The target was the head-tail adaptor protein: MRVLEFSVMGQQIEKRGDFSGLVAGSEQYMTAKFYFDREWAGKVKVAEFRRIDSKIAECFSEKITGNCCIVRTEVLHGKKWYVNVVGLGKDGMKLSTNRVEVKQEE

The starting nanobody, numbered sequentially along its chain, was: EVQLVESGGGLVQPGGSLTLSCAASGSGYIISIMAWYRQAPGKKRELVAGILSNGDTEYMDSVKGRFTISRDNAKNSVYLQMNSLRAEDTAVYYCTADALRLSADGSTLYWGQGTLVTVSS

Folding the sequences together gives this model.
Amino acid sequence: MRVLEFSVMGQQIEKRGDFSGLVAGSEQYMTAKFYFDREWAGKVKVAEFRRIDSKIAECFSEKITGNCCIVRTEVLHGKKWYVNVVGLGKDGMKLSTNRVEVKQEE
Amino acid sequence: EVQLVESGGGLVQPGGSLTLSCAASGSGYIISIMAWYRQAPGKKRELVAGILSNGDTEYMDSVKGRFTISRDNAKNSVYLQMNSLRAEDTAVYYCTADALRLSADGSTLYWGQGTLVTVSS
Repeated sequence: MRVLEFSVMGQQIEKRGDFSGLVAGSEQYMTAKFYFDREWAGKVKVAEFRRIDSKIAECFSEKITGNCCIVRTEVLHGKKWYVNVVGLGKDGMKLSTNRVEVKQEE
Repeated sequence: EVQLVESGGGLVQPGGSLTLSCAASGSGYIISIMAWYRQAPGKKRELVAGILSNGDTEYMDSVKGRFTISRDNAKNSVYLQMNSLRAEDTAVYYCTADALRLSADGSTLYWGQGTLVTVSS
């Protein structure tokens, strides 16, 4: 199982560490691990995965628990996918990031 | 743009039940998260329950075991089954939907106009 790491600071998400050697069509589950700053504390955190290199964009949402979630196998096809994070506060405030691109070998 | 249409609010006795419904309409969006918030007079708005497109849920502690959130992805609709209602559940309940566009870097949280739930003898 491979772990893909991301730094999340305010509205910015960035890749952290090694993203080399990813291969499209792998049936191997991957885990996303997120390093959040204090602005994200106390929010319900959700990763939004997108595959937009097809003619119809698809999005898959995963609840982040223990700063981790699975990367759905549905996005592991094609040359690239995107992830962003959304935080929903208990008072109705929303915090969200840009999306970051993850490339993979076909 | 996404529009949210809420229904199901009303007056109910303590211990009673209500089902809230909310339908999201619009094109060009993928609805990732749907949720219910509530706000009672003089209180801060609070998240009651949320549900992701994959069925994962989140509940505030005071409603666990009494409220059930569910979702029909084909209709972009969310439901809140409220059982064992108490006076402290009296509030305006707001449906929300977090919507993703293909061309946007992020998503937009849309809000309904609210539906009043009154729990009173």

All structures and binding effects were computed rather than measured.

The predicted effect of N54Q/L100F on target engagement was a large improvement over the starting design. In CDR2, Gln54 kept the hydrogen bond that asparagine had made to the backbone of target Ser61. In CDR3, Leu100 had rested against target Glu48, Arg50 and Cys59, and Phe100 retained the last two. An aromatic ring may suit arginine's flat guanidinium group, although neither replacement was tested alone. This variant became the baseline.

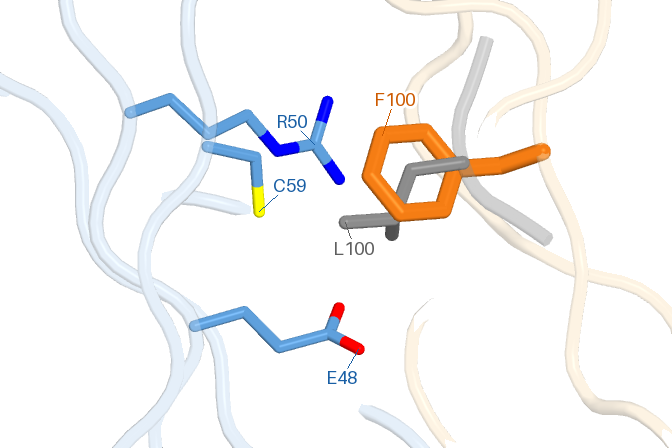
L100F beside target Glu48, Arg50 and Cys59, with the old side chain gray, the new one orange and target residues blue. Throughout, dashed lines are the polar contacts of just the one model drawn; the discussion ignores those that don't recur across predictions.

The computed binding call for Q54Y/F100N was a large loss against the baseline. The variant could not be placed reliably on the target, so its contacts were unknown. Tyrosine may have been too bulky to preserve the bond to target Ser61, while asparagine offered much less surface to lay against target Arg50 and Cys59.

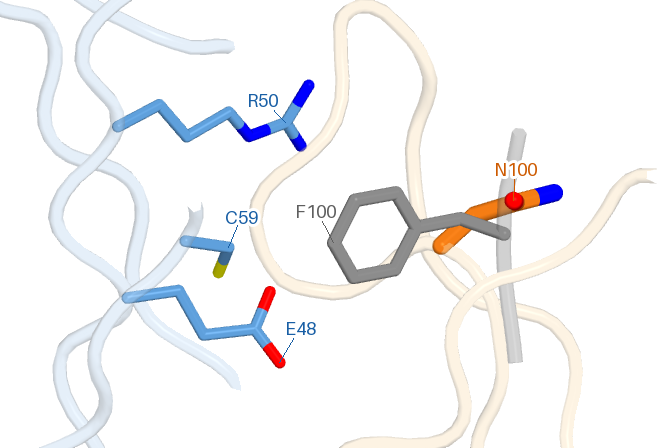
F100N laid onto the earlier design's pose, with target Glu48, Arg50 and Cys59.

D98K/F100Q was predicted to bind far more loosely than the baseline, and no dependable complex emerged. Binder Asp98 had formed a salt bridge with target Lys94 while sitting near the like charge of target Glu48. Lysine would relieve that repulsion but turn the salt bridge into a meeting of positive charges. Losing the binder's Phe100 ring may have added to the cost.

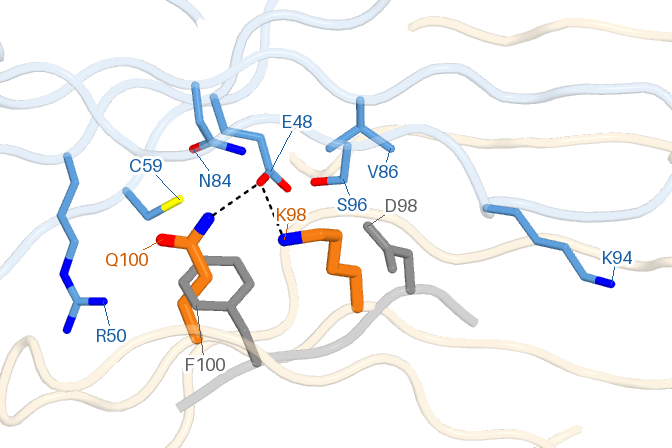
D98K/F100Q amid target residues including Glu48, Arg50, Cys59 and Lys94.

Following S32N/Q54N, the binder was expected to hold the target much less tightly. Its placement was uncertain. Ser32 in CDR1 had been hydrogen-bonded to target Glu48, and the larger asparagine might not fit that geometry. Since Q54N merely restored a starting residue able to reach target Ser61, position 32 seemed the likelier source of trouble.

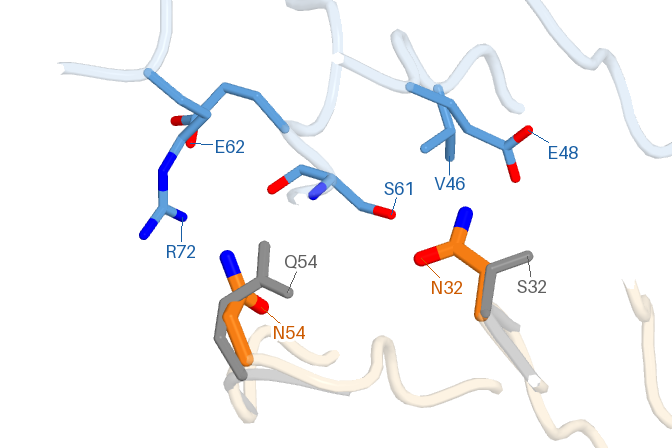
S32N/Q54N laid onto the earlier design's pose, near target Val46, Glu48, Ser61 and Glu62.

The binder carrying T57N/F100N underperformed the baseline in predicted binding. Thr57 in CDR2 had only grazed target Lys63, whereas Asn57 reached it with a backbone hydrogen bond. Asn100 traded the ring's packing for hydrogen bonds to target Glu48 and Arg50, and binder Ala104 lost its backbone bond to that arginine. New polar contacts must repay the cost of displacing water, and these perhaps did not.

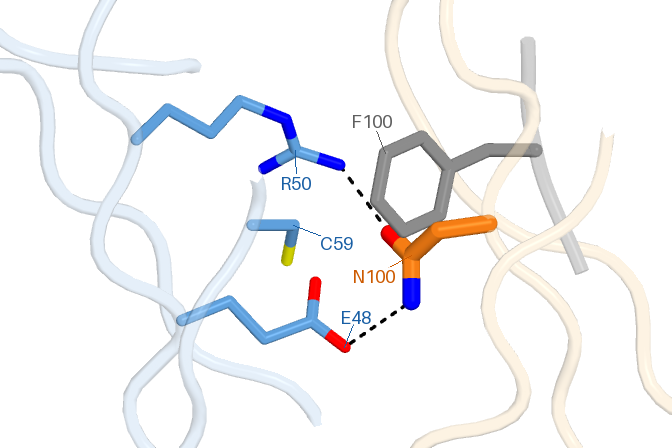
F100N with target Glu48, Arg50 and Cys59.

D56S/S103E was expected to improve binding. Asp56 in CDR2 had sat close to target Glu62, and serine removed that pairing of negative charges without making a lasting contact. In CDR3, Ser103 had brushed target Arg99, while Glu103 found no consistent partner. Relief of repulsion was a plausible explanation, though a longer-range contribution from the glutamate could not be excluded. Both replacements entered the baseline.

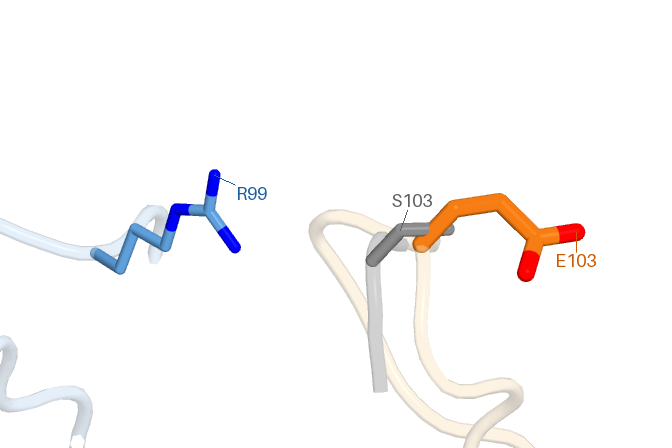
S103E with target Arg99.

With Q54N/F100P, modelled target engagement was comparable to the new baseline, which was retained. Asn54 kept the bond to the backbone of target Ser61 and added one to Glu62. Pro100 left target Arg50 and Cys59 for Lys55 and Ile56, while binder Ala104 and Leu109 lost contacts with target Arg50 and Lys94, respectively. Gains in CDR2 may have offset losses in a rearranged CDR3.

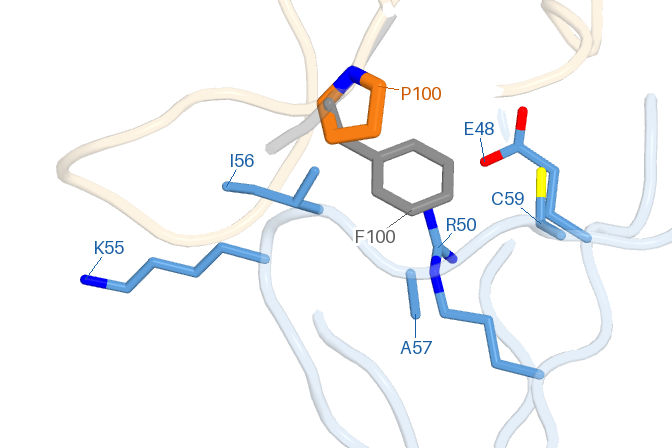
F100P among target residues including Arg50, Lys55, Ile56 and Cys59.

For I33T/S107R, the prediction was a large loss of binding, with no well-defined complex. Ile33 in CDR1 had covered a hydrophobic patch formed by target Val46, Val86 and Leu88, which the smaller, more polar threonine would probably cover less well. Ser107 in CDR3 had bonded to target Lys94 through both backbone and side chain, and arginine would bring bulk and positive charge beside that lysine.

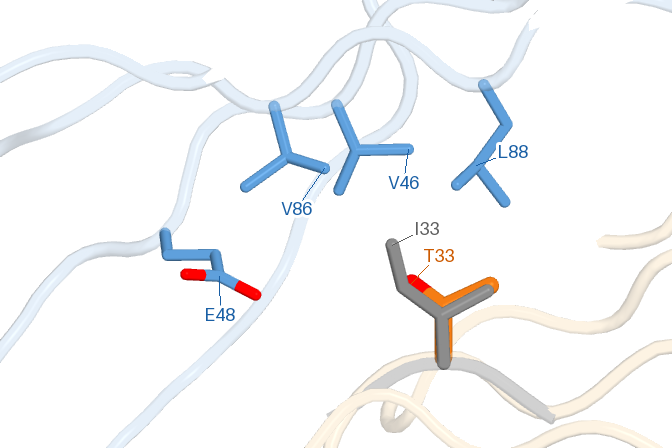
I33T laid onto the earlier design's pose, with target Val46, Glu48, Val86 and Leu88.

S53R/Q54N came out as a tighter predicted binder than the baseline. Arg53 in CDR2, like the serine before it, only skimmed target Cys59 and Ser61, so its contacts explained little. Asn54 again bonded to both target Ser61 and Glu62, suggesting that the shorter amide suited this site. Elsewhere, binder Glu103 gained a backbone bond to target Arg99, and binder Ile33 lost contact with target Val46 and Val86. Both replacements were carried forward.

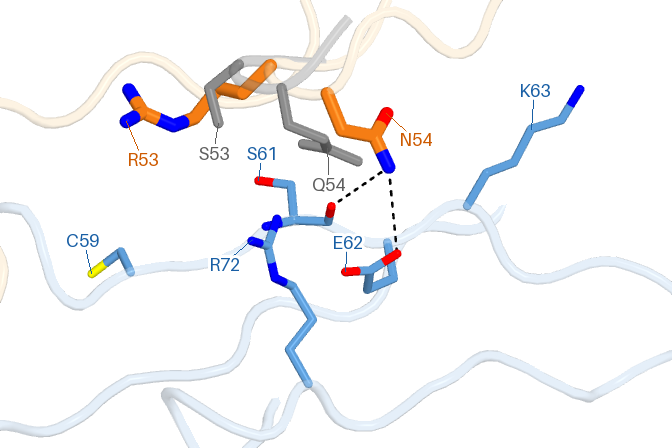
S53R/Q54N with target Cys59, Ser61, Glu62, Lys63 and Arg72.

After L52N/L102G, predicted binding was far weaker, and the binder had no convincing position on the target. Leu52 in CDR2 had nestled against target Val46, Ser61, Glu62 and Lys63. Leu102 in CDR3 had lain against target Arg50 and Ile52, with a backbone bond to the arginine. Both replacements removed nonpolar surface, and glycine may also have made the loop more flexible.

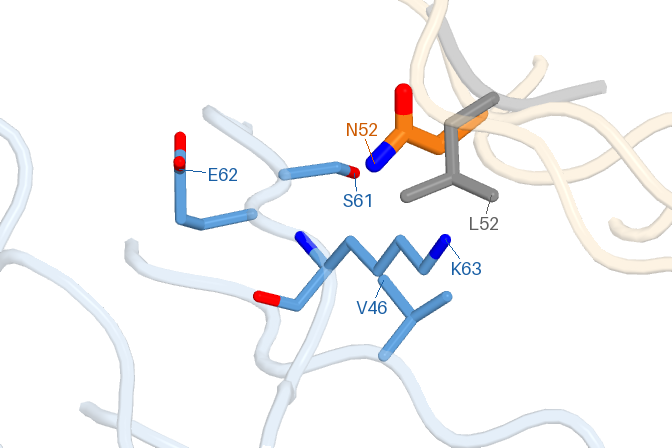
L52N with target Val46, Ser61, Glu62 and Lys63.

The variant carrying S56Q/S107E fell short of the baseline in computed binding. Ser56 by now touched target Lys63, and Gln56 kept that contact while adding a bond to its backbone. Glu107 gained a salt bridge to target Arg50 and a hydrogen bond to target Asn84, but lost serine's side-chain bond to target Lys94 and approached the like charge of target Glu48. Those costs may have outweighed the additions.

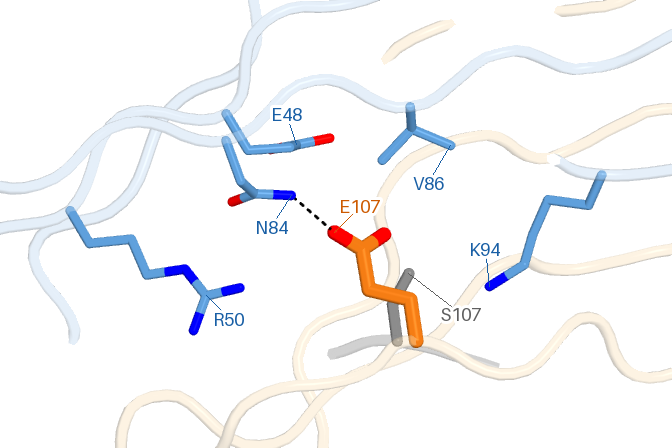
S107E with target Glu48, Arg50, Asn84, Val86 and Lys94.

E58R/S107G was expected to weaken binding greatly, and it yielded no trustworthy structure of the complex. Glu58 in CDR2 had leaned on target Val44 and formed a salt bridge with target Lys63, an attraction that arginine would presumably turn into repulsion. Gly107 also lacked the hydroxyl that had engaged target Lys94, so either replacement could have been responsible.

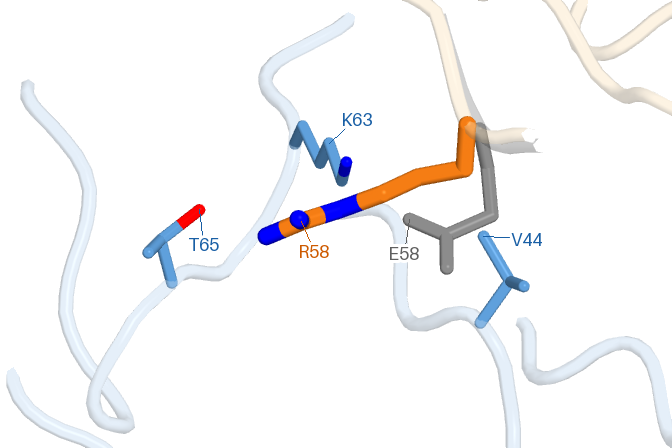
E58R laid onto the earlier design's pose, with target Val44, Lys63 and Thr65.

The computed effect of L52F/F100Y was a sharp reduction in target engagement. No reliable arrangement was found, despite the conservative look of both replacements. Phe52 may have been too large for the space leucine occupied between target Val46 and the Ser61 to Lys63 strand. Tyr100 added a hydroxyl that would need accommodating near target Glu48, Arg50 and Cys59.

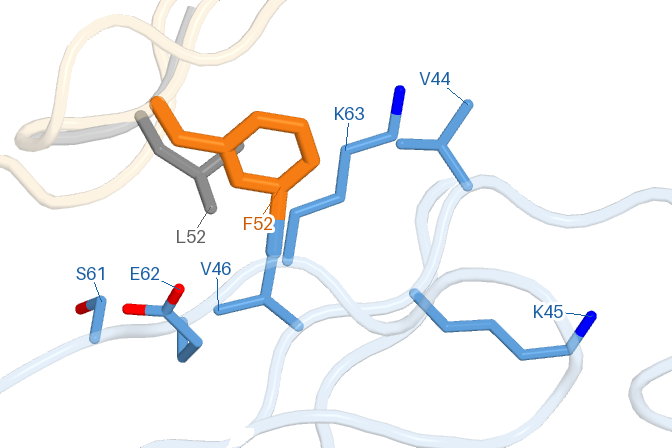
L52F among target residues including Val46, Ser61, Glu62 and Lys63.

The call for D98Y/A104V was a large loss in predicted binding. Tyr98 spread over target Val86, Leu88 and Lys94 and bonded to the backbones of target Gly87 and Leu95, but gave up the salt bridge to Lys94. Val104 lost alanine's backbone bond to target Arg50, and binder Glu103 lost its bond to target Arg99. The extra packing apparently could not compensate for those polar contacts.

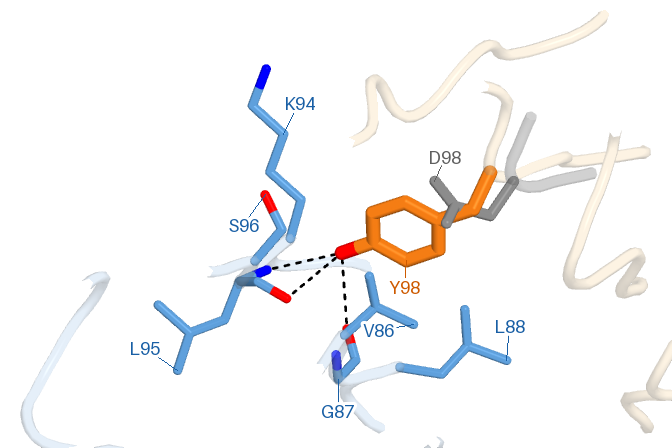
D98Y with target Val86, Gly87, Leu88, Lys94, Leu95 and Ser96.

S32T/L52E was flagged as far looser in the predictions, with its binding position unresolved. Threonine retained a hydroxyl that could in principle reach target Glu48, although its methyl group might interfere. Glu52 put a negative charge where leucine had contacted target Val46 and Glu62, probably a poor match for both the hydrophobic neighbor and the acidic one.

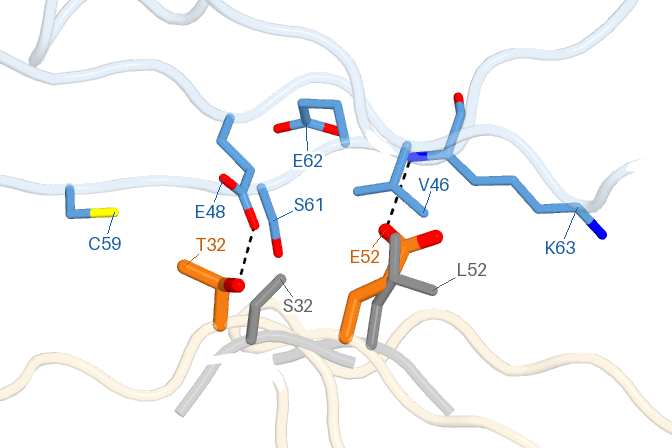
S32T/L52E among target residues including Val46, Glu48, Ser61 and Glu62.

Following S56T/L102Q, the binder was predicted to bind less tightly than the baseline. Thr56 touched target Lys63 just as serine had. Gln102 moved to target Ala57, abandoning leucine's packing against target Arg50 and Ile52 and its backbone bond to the arginine. This suggested a preference for a hydrophobic side chain at binder position 102, though contacts also shifted elsewhere in all three CDRs.

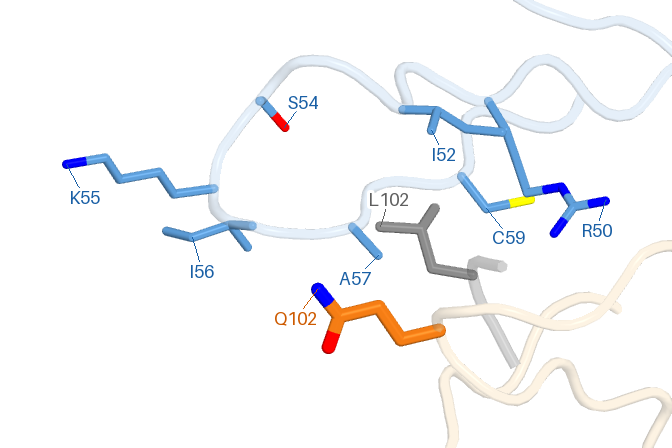
L102Q among target residues including Arg50, Ile52 and Ala57.

The binder bearing E58R/S107D trailed the baseline by a wide margin in modelled binding and could not be positioned with confidence. Arg58 again removed the acidic partner of target Lys63. Asp107 replaced the hydroxyl bonded to target Lys94 with a charge that target Glu48 might repel. Both Arg58 variants also altered binder Ser107, so the two effects could not be separated.

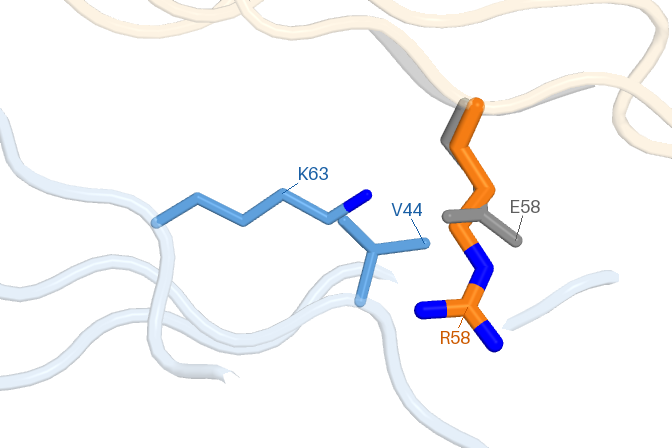
E58R laid onto the earlier design's pose, with target Val44 and Lys63.

G28R/N54P was expected to weaken binding substantially. Position 28 in CDR1 had no persistent target contact as either glycine or arginine. Pro54 still touched target Ser61 but, having no hydrogen-bond donor, lost asparagine's bonds to that residue and to target Glu62. Binder Leu102 and Glu103 also lost their backbone bonds to target Arg50 and Arg99, suggesting that the disturbance spread across the interface.

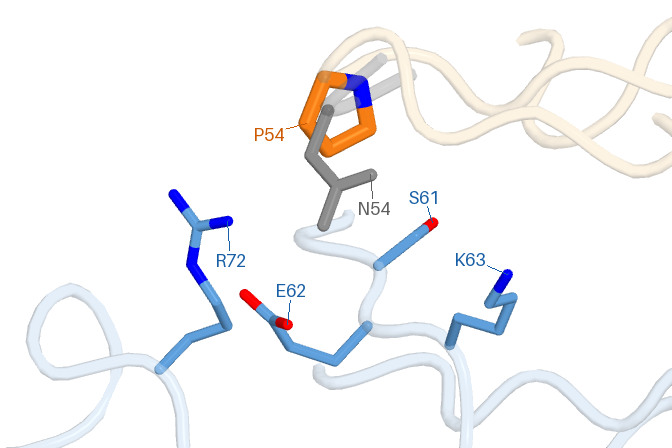
N54P with target Ser61, Glu62, Lys63 and Arg72.

The best design overall was the baseline established by S53R/Q54N, with far better predicted binding than the starting nanobody. Position 54 had returned to asparagine, leaving the net replacements S53R/D56S/L100F/S103E in this sequence: EVQLVESGGGLVQPGGSLTLSCAASGSGYIISIMAWYRQAPGKKRELVAGILRNGSTEYMDSVKGRFTISRDNAKNSVYLQMNSLRAEDTAVYYCTADAFRLEADGSTLYWGQGTLVTVSS

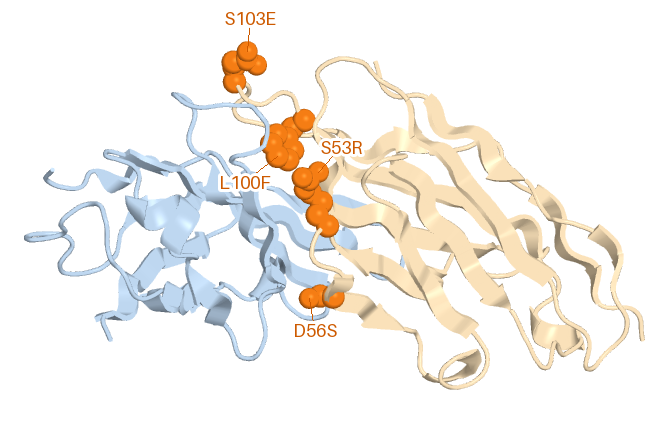
The whole final complex, with the target pale blue, the binder pale orange and side chains that differ from the start as orange spheres.

Taken together, the predictions favored a binder that laid well-fitted hydrophobic side chains across the target's strands, although paired replacements left each individual preference an inference. Binder Ile33 met target Leu88, binder Leu52 lay between target Val46 and the Ser61 strand, and binder Phe100 and Leu102 both pressed against target Arg50. Around them, the favored design had acids at positions 58 and 98 for target Lys63 and Lys94, small hydroxyls at 32 and 107 for target Glu48 and Lys94, an amide at 54 for target Ser61 and Glu62, and a small neutral residue at 56. Framework Tyr37, Leu47 and Trp111 contacted the target's Gly89 to Gly92 segment but were never varied.

The predictions generally disfavored variants that made the hydrophobic positions polar, enlarged Leu52, reversed either acid's charge, replaced Ser32 or Ser107, or removed the amide at 54. They favored preserving the backbone bonds from CDR3 to target Arg50 and Arg99, and new contacts brought no predicted benefit in several variants that gave up established ones.